The surface this binder covers, on an archaeal CBS domain-containing protein, consists of an exposed strand edge, the face of a neighbouring helix and a rim of largely polar loops. Nobody has made or assayed these binders, so every structure and binding effect described is a computed prediction.

Target sequence: MLVRDVMVNDVVSVDAEATLNETCRIMGEKHVGSVIVTKSGKPEGIFTERDLLSKVITKNVDIGRGRVKDYMSAPLTVIRPDYELKEAARAMTQLHIRRLPVVENDRLVGIITSSDIVRAIANDPLEI

Starting minibinder, 63 residues: QERELRLVRRIRGEDATLYVFKFGNYLYIYIAPNDDDDDDDERARRPMREILRELYEAARRRQ

Folding the sequences together gives this model.
Amino acid sequence: MLVRDVMVNDVVSVDAEATLNETCRIMGEKHVGSVIVTKSGKPEGIFTERDLLSKVITKNVDIGRGRVKDYMSAPLTVIRPDYELKEAARAMTQLHIRRLPVVENDRLVGIITSSDIVRAIANDPLEI
Amino acid sequence: QERELRLVRRIRGEDATLYVFKFGNYLYIYIAPNDDDDDDDERARRPMREILRELYEAARRRQ
């Protein structure tokens, strides 16, 4: 089973100039733990719940005025869609990350999370 | 120079090694089996060269 078979193609993103408040609202509404941050439509970084806790909340940043570009993780660490799921899981474990943007031919084509991998395993018909 | 592939990180596991390469605006993950003999060594090197070539070709087409 490949990364492309499990990845989410509809990647939730926000503009780099979005406020932290707008960013968090989108994350809540879309039920995602991270968003891709774009500048002029191009992926620049990722903003996660961990970034929110470690860089924003604990630093008393004003979420009404802070911009997501100033608190995101960059550059993006990416994986190709033709990797096996076990290879994606290995990368997540070894790099201590739970989400991997998926890039093919320099273009963002999706995102895969540790939850996506777990869900793919849980949907084995033999386990029901 | 800016288009050069640069090894940023190398993490050897028990049966495979994870590499992180900087190319353009991204950090690319590449995973190859560990090589304990000549056949395994050549097998690991060949896919890595092919993937790196594809990354270079994609970057050039983007220009």

The binder's third strand pairs with the target's edge, L27 and I29 forming backbone hydrogen bonds to the target strand bearing L76 and V78. Its first two strands lie against the target helix around A91, Q94 and L95, while its own helix reaches target R80, N105 and D106. Each mutant is compared with the template, the best design so far, and substitutions always refer to the binder.

What happens when R9W+L18V puts a larger side chain on the first strand and a smaller one on the second? The modelled interaction gets weaker. Leucine 18 spans target A91, Q94 and L95, whereas valine reaches only A91, and tryptophan 9 merely grazes target L95, where arginine rests firmly. Thinner coverage of the helix is a plausible cause, though neither substitution is tested alone.

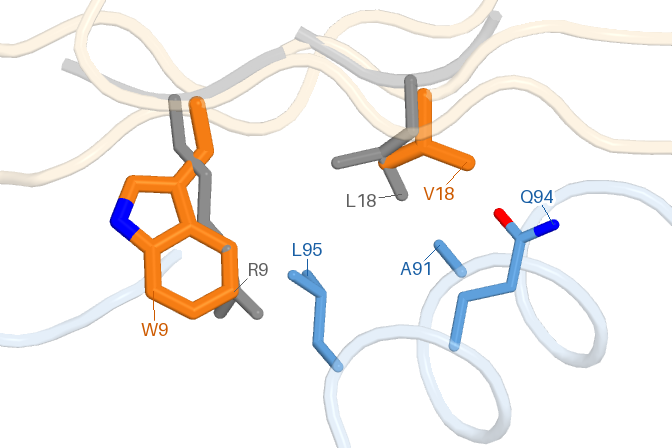
L18V and R9W beside target A91, Q94 and L95, with old side chains gray, new ones orange and target residues blue. Throughout, dashed lines are the polar contacts of just the one model drawn; only those that persist from model to model count as bonds in the text.

How does the design respond to L27R+M48K, which trades hydrophobic side chains for positive ones? The pair is predicted to boost binding and becomes the template. Arginine keeps leucine's backbone pairing and its contact with target P75 and T77, as its long aliphatic stem allows. Position 48, in the binder's helix, has no lasting contact either way, so the contacts leave the gain unexplained.

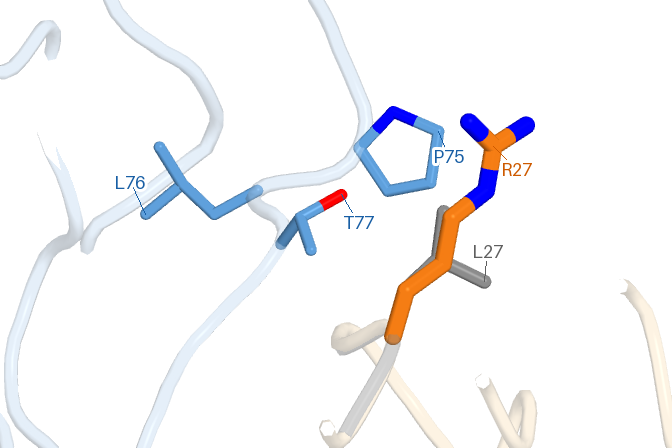
L27R alongside target P75, L76 and T77.

What about R9L+A16L+Y26K, with one substitution in each strand? It is expected to reduce affinity sharply, and no reliable bound arrangement emerges. In the template, Y26 lies on target L76, V78 and V103, while A16 sits just within reach of target R90. A charge on that hydrophobic patch could be costly, as could leucine beside a charged residue, but the effects cannot be separated.

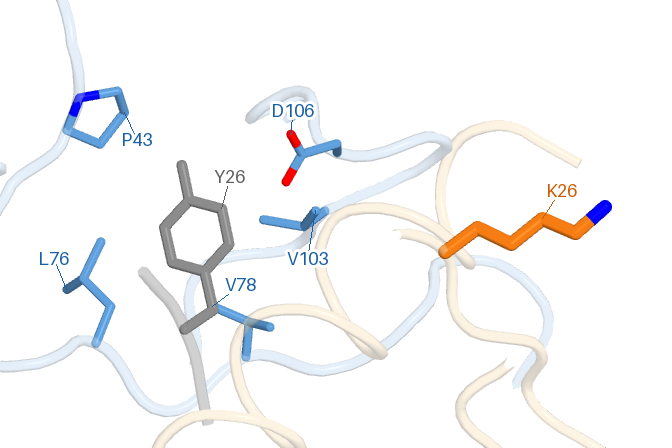
Y26K, laid onto the template's pose, near target P43, L76, V78, V103 and D106.

Suppose we try R9M+A16Q instead: what follows? Predicted binding hardly moves, and the template stays. Methionine 9 settles against target L95, and glutamine 16 hydrogen-bonds to target E87 and R90, which alanine's side chain cannot do. Exposed hydrogen bonds compete with water, and ordering a flexible side chain has a cost, which may cancel the benefit.

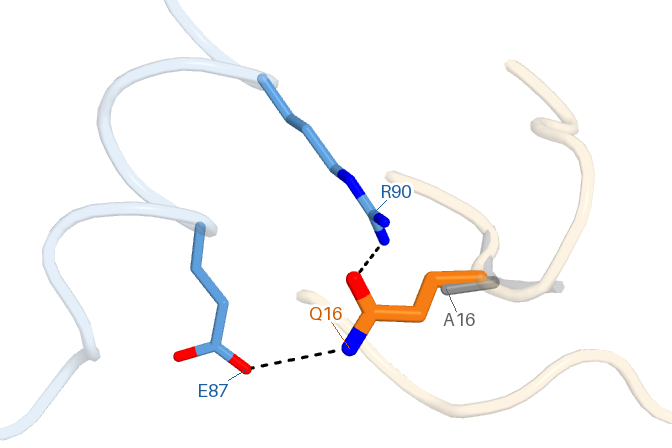
A16Q with target E87 and R90.

Where does L18Y+I51S leave us? The mutant performs about as well as the template in silico and is set aside. Tyrosine keeps target A91 but exchanges L95 for R90 and Q94. Serine 51 loses isoleucine's faint contact with target R80, and the salt bridge from binder E54 to R80 also disappears, suggesting that this bridge is dispensable here.

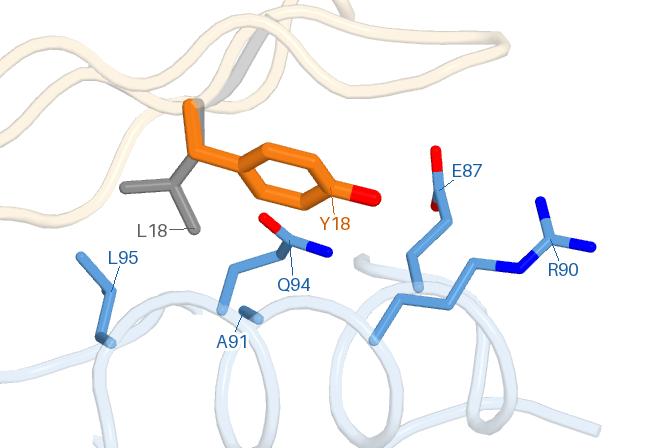
L18Y against target E87, R90, A91, Q94 and L95.

What should we expect from R9K+Y30Q, which keeps a charge and removes a ring? Expected affinity is essentially unchanged, so neither is retained. Glutamine 30, on the pairing strand, hydrogen-bonds to target R80 and Y83, which tyrosine only brushes, and lysine 9 remains marginal at target L95. Again, extra polar contacts bring no evident net gain.

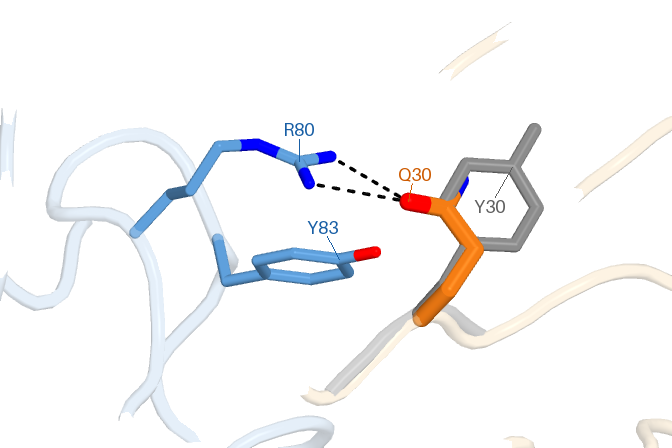
Y30Q with target R80 and Y83.

How does I29L+E54W+A58Y fare, altering both the pairing strand and the helix? It is predicted to diminish binding. Leucine 29 preserves the backbone bond but loses isoleucine's packing against target V78, A91 and L95. At the rim, tryptophan 54 leans on target R80 without the salt bridge, and tyrosine 58 reaches target E104. Isoleucine's branching may fit this hydrophobic centre better, although the new aromatics could share the blame.

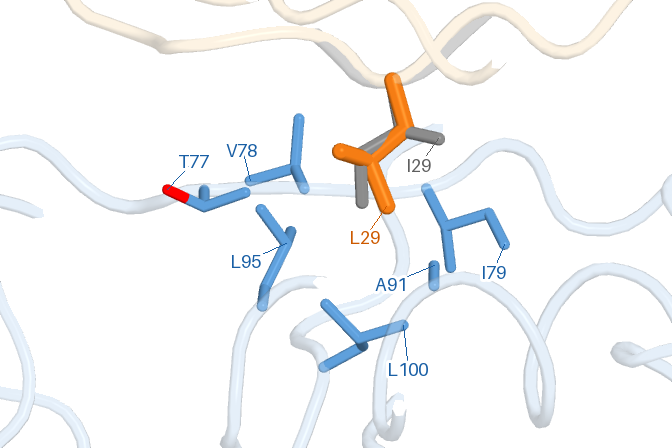
I29L among target T77, V78, I79, A91, L95 and L100.

And if two residues shrink, as in Y26V+P47G? This mutant outperforms the template in silico and replaces it. Valine keeps target V78 and picks up P43 while releasing L76 and V103, and the adjacent binder N25 gains a hydrogen bond to target E44. Valine favors strands and keeps this patch hydrophobic, which may help. Position 47 stays off the target, but could act through the binder's own helix.

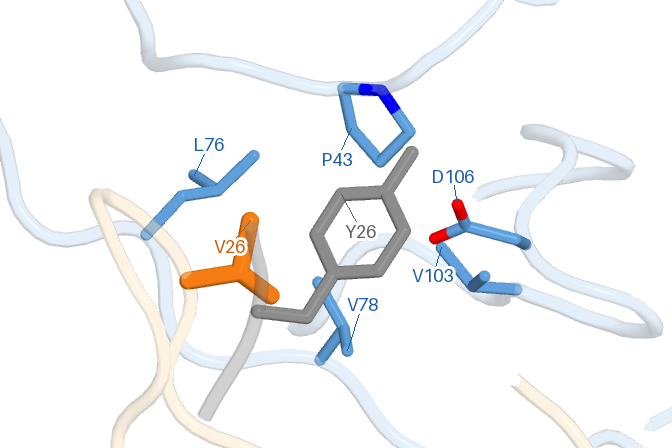
Y26V near target P43, L76, V78, V103 and D106.

What comes of R3E+G24E+L55V, with glutamates in two loops and a shorter helix side chain? The modelled interaction is about as strong as before, and the template is kept. Position 3 remains out of contact, and glutamate 24 only skims target K42. Valine 55 largely withdraws from target D106, while binder A58 shifts there from N105, perhaps compensating.

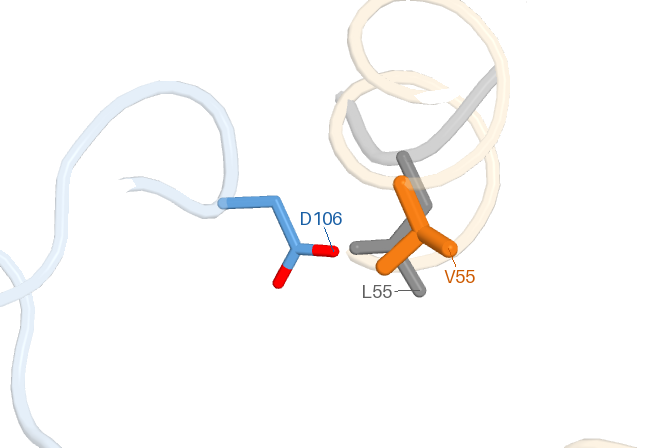
L55V beside target D106.

Does L18M+R62F shift the balance either way? It makes no appreciable difference to predicted binding and is not carried forward. Methionine covers target A91, Q94 and L95 just as leucine does. Phenylalanine 62 gives up the salt bridge to target D106 but rests on target R107, removing a close pairing of positive charges, so these effects may offset. Binder I29 also loses its backbone bond and some packing, which makes the even result hard to explain from contacts.

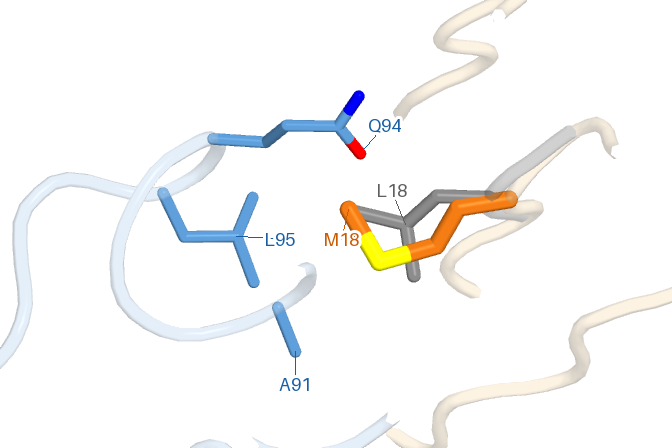
L18M against target A91, Q94 and L95.

What do the hydrophobic substitutions N25I+I29F+R61F bring? This mutant is expected to be a much weaker binder. Isoleucine 25 cannot make asparagine's hydrogen bond to target E44, and position 61 loses a faint touch on target N105. Phenylalanine 29 reaches target Y83 and A91 but loses L95 and the backbone bond to V78, while binder V20 also leaves L95. The ring may be prying the paired strands apart, though its share is not isolated.

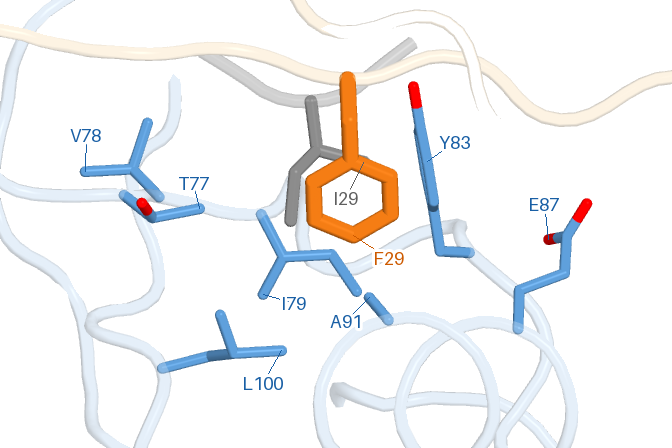
I29F among target T77, V78, I79, Y83, E87, A91 and L100.

What is the effect of A16I+V26E on the second and third strands? The modelled interaction gets far weaker, with no dependable placement of the binder. Glutamate would put a charge where valine meets target P43 and V78, and isoleucine would bring hydrophobic bulk near target R90. This echoes R9L+A16L+Y26K, but both mutants combine a charged 26 with a large nonpolar 16, so either feature could be responsible.

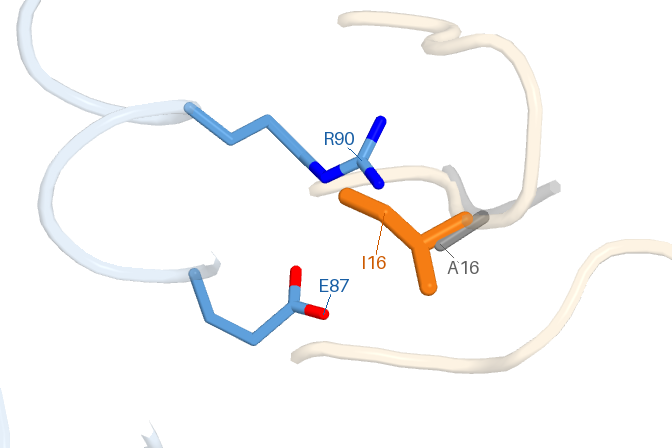
A16I, laid onto the template's pose, near target E87 and R90.

What if Y28Q+L55F removes a ring from the strand and adds one to the helix? The mutant underperforms in silico. Tyrosine 28 both lies on target V78 and hydrogen-bonds to target D106, whereas glutamine makes only glancing contacts. Phenylalanine 55 still meets D106, as leucine does. Losing tyrosine's double role is a likely cost, though bulk at 55 may also matter.

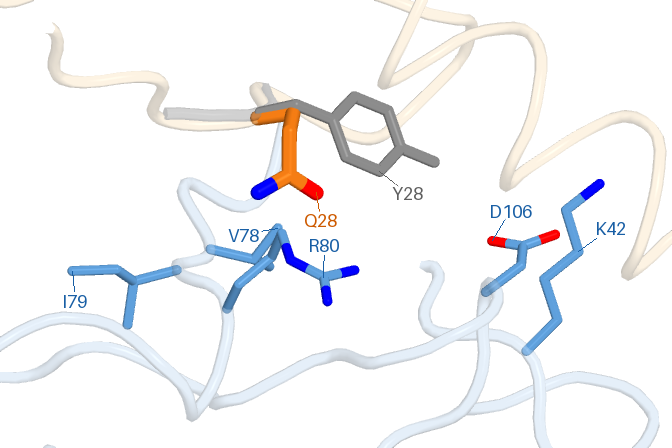
Y28Q near target K42, V78, I79, R80 and D106.

How do the modest changes of A16T+L18I+A58G add up? They are expected to enhance affinity, and all three enter the template. Threonine 16 engages target R90 through side-chain and backbone hydrogen bonds. Isoleucine 18 shifts from target L95 to R90, while binder R9 and I11 close onto L95. Glycine 58 loosens its contact with target N105. Fuller coverage of the target helix by strand-favoring residues may explain the gain, but the credit belongs to the set.

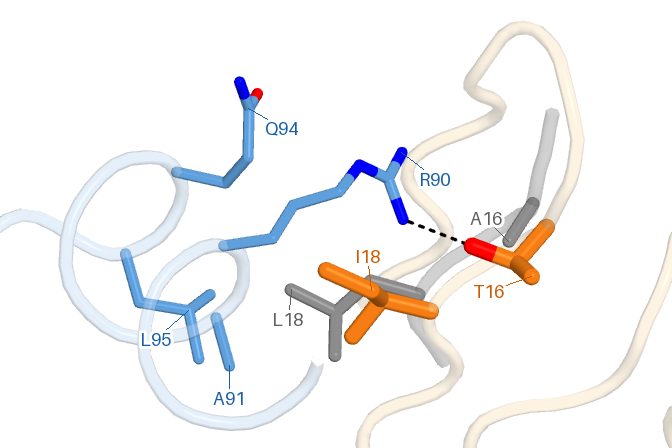
L18I and A16T against target R90, A91, Q94 and L95.

What would you predict for R12P+P33K+E57I, which adds one proline, removes another and drops a negative charge? The modelled interaction gets stronger, making this the template. Isoleucine 57 lies against target N105 as glutamate does, position 12 still only grazes target R90, and position 33 stays clear. Binder T16 gains packing on target E87, but other contacts lapse, so the interface offers no clear explanation.

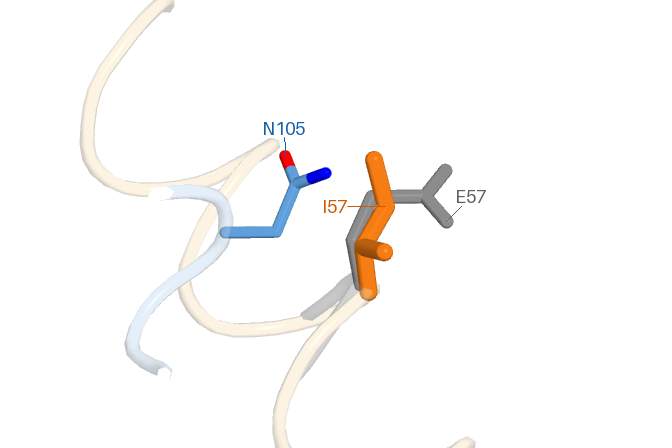
E57I beside target N105.

Which way does V20I+E50Q+L55Y go? It is expected to reduce affinity. Although larger than valine, isoleucine 20 makes less contact with target L95, and position 50 remains marginal at target R80. Tyrosine 55 moves from target D106 to V103, and binder Y28 loses its hydrogen bonds to target K42 and D106. A ring at 55 may crowd this corner, consistent with the phenylalanine mutant and the tolerance of valine.

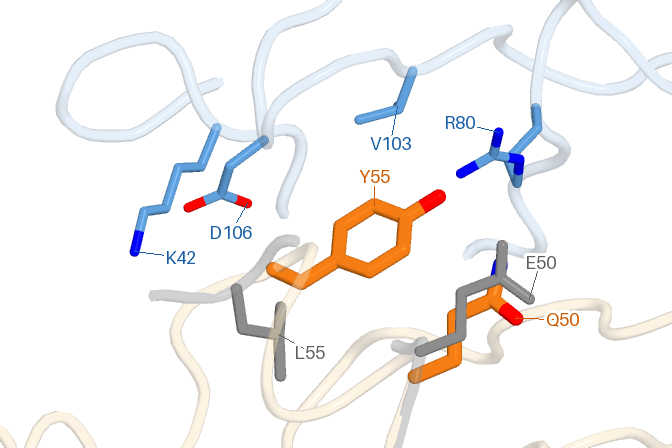
L55Y and E50Q near target K42, R80, V103 and D106.

The best design overall therefore carries R12P+A16T+L18I+Y26V+L27R+P33K+P47G+M48K+E57I+A58G. It is expected to be a far stronger binder than the starting design, and its interface is predicted with confidence.

Final sequence: QERELRLVRRIPGEDTTIYVFKFGNVRYIYIAKNDDDDDDDERARRGKREILRELYIGARRRQ

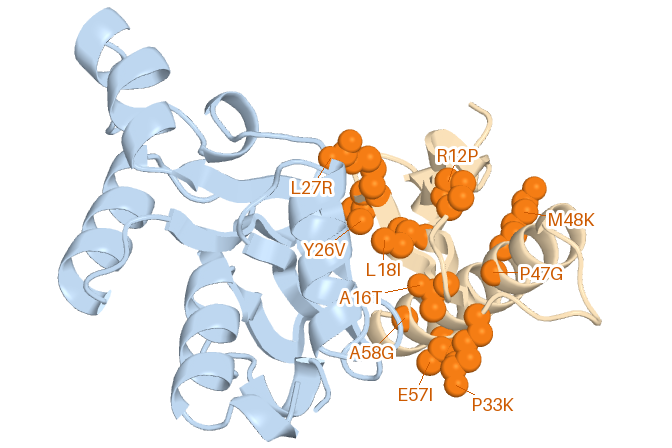
The final complex, with the target pale blue, the binder pale orange and side chains that differ from the start as orange spheres.

What, then, does this target want? The predictions favor a binder strand whose backbone, at positions 25, 27 and 29, pairs with target L76 and V78. Along it they favor asparagine at 25 for target E44, compact hydrophobic valine at 26, tyrosine at 28 linking target V78 to K42 and D106, and isoleucine at 29 against target I79, L95 and L100, with binder I31 covering target Y83 and E87.

Over the target helix, they favor a small polar residue such as threonine at 16 for E87 and R90, a side chain larger than valine at 18, and coverage of L95 by binder positions 9, 11 and 20. The rim appears more forgiving, since the salt bridges from binder E54 and R62 each vanish in a mutant with unchanged predicted binding. The features to avoid, all inferred from combined substitutions, are charge at 26, hydrophobic bulk at 16, aromatic rings at 55 and replacement of Y28 or I29.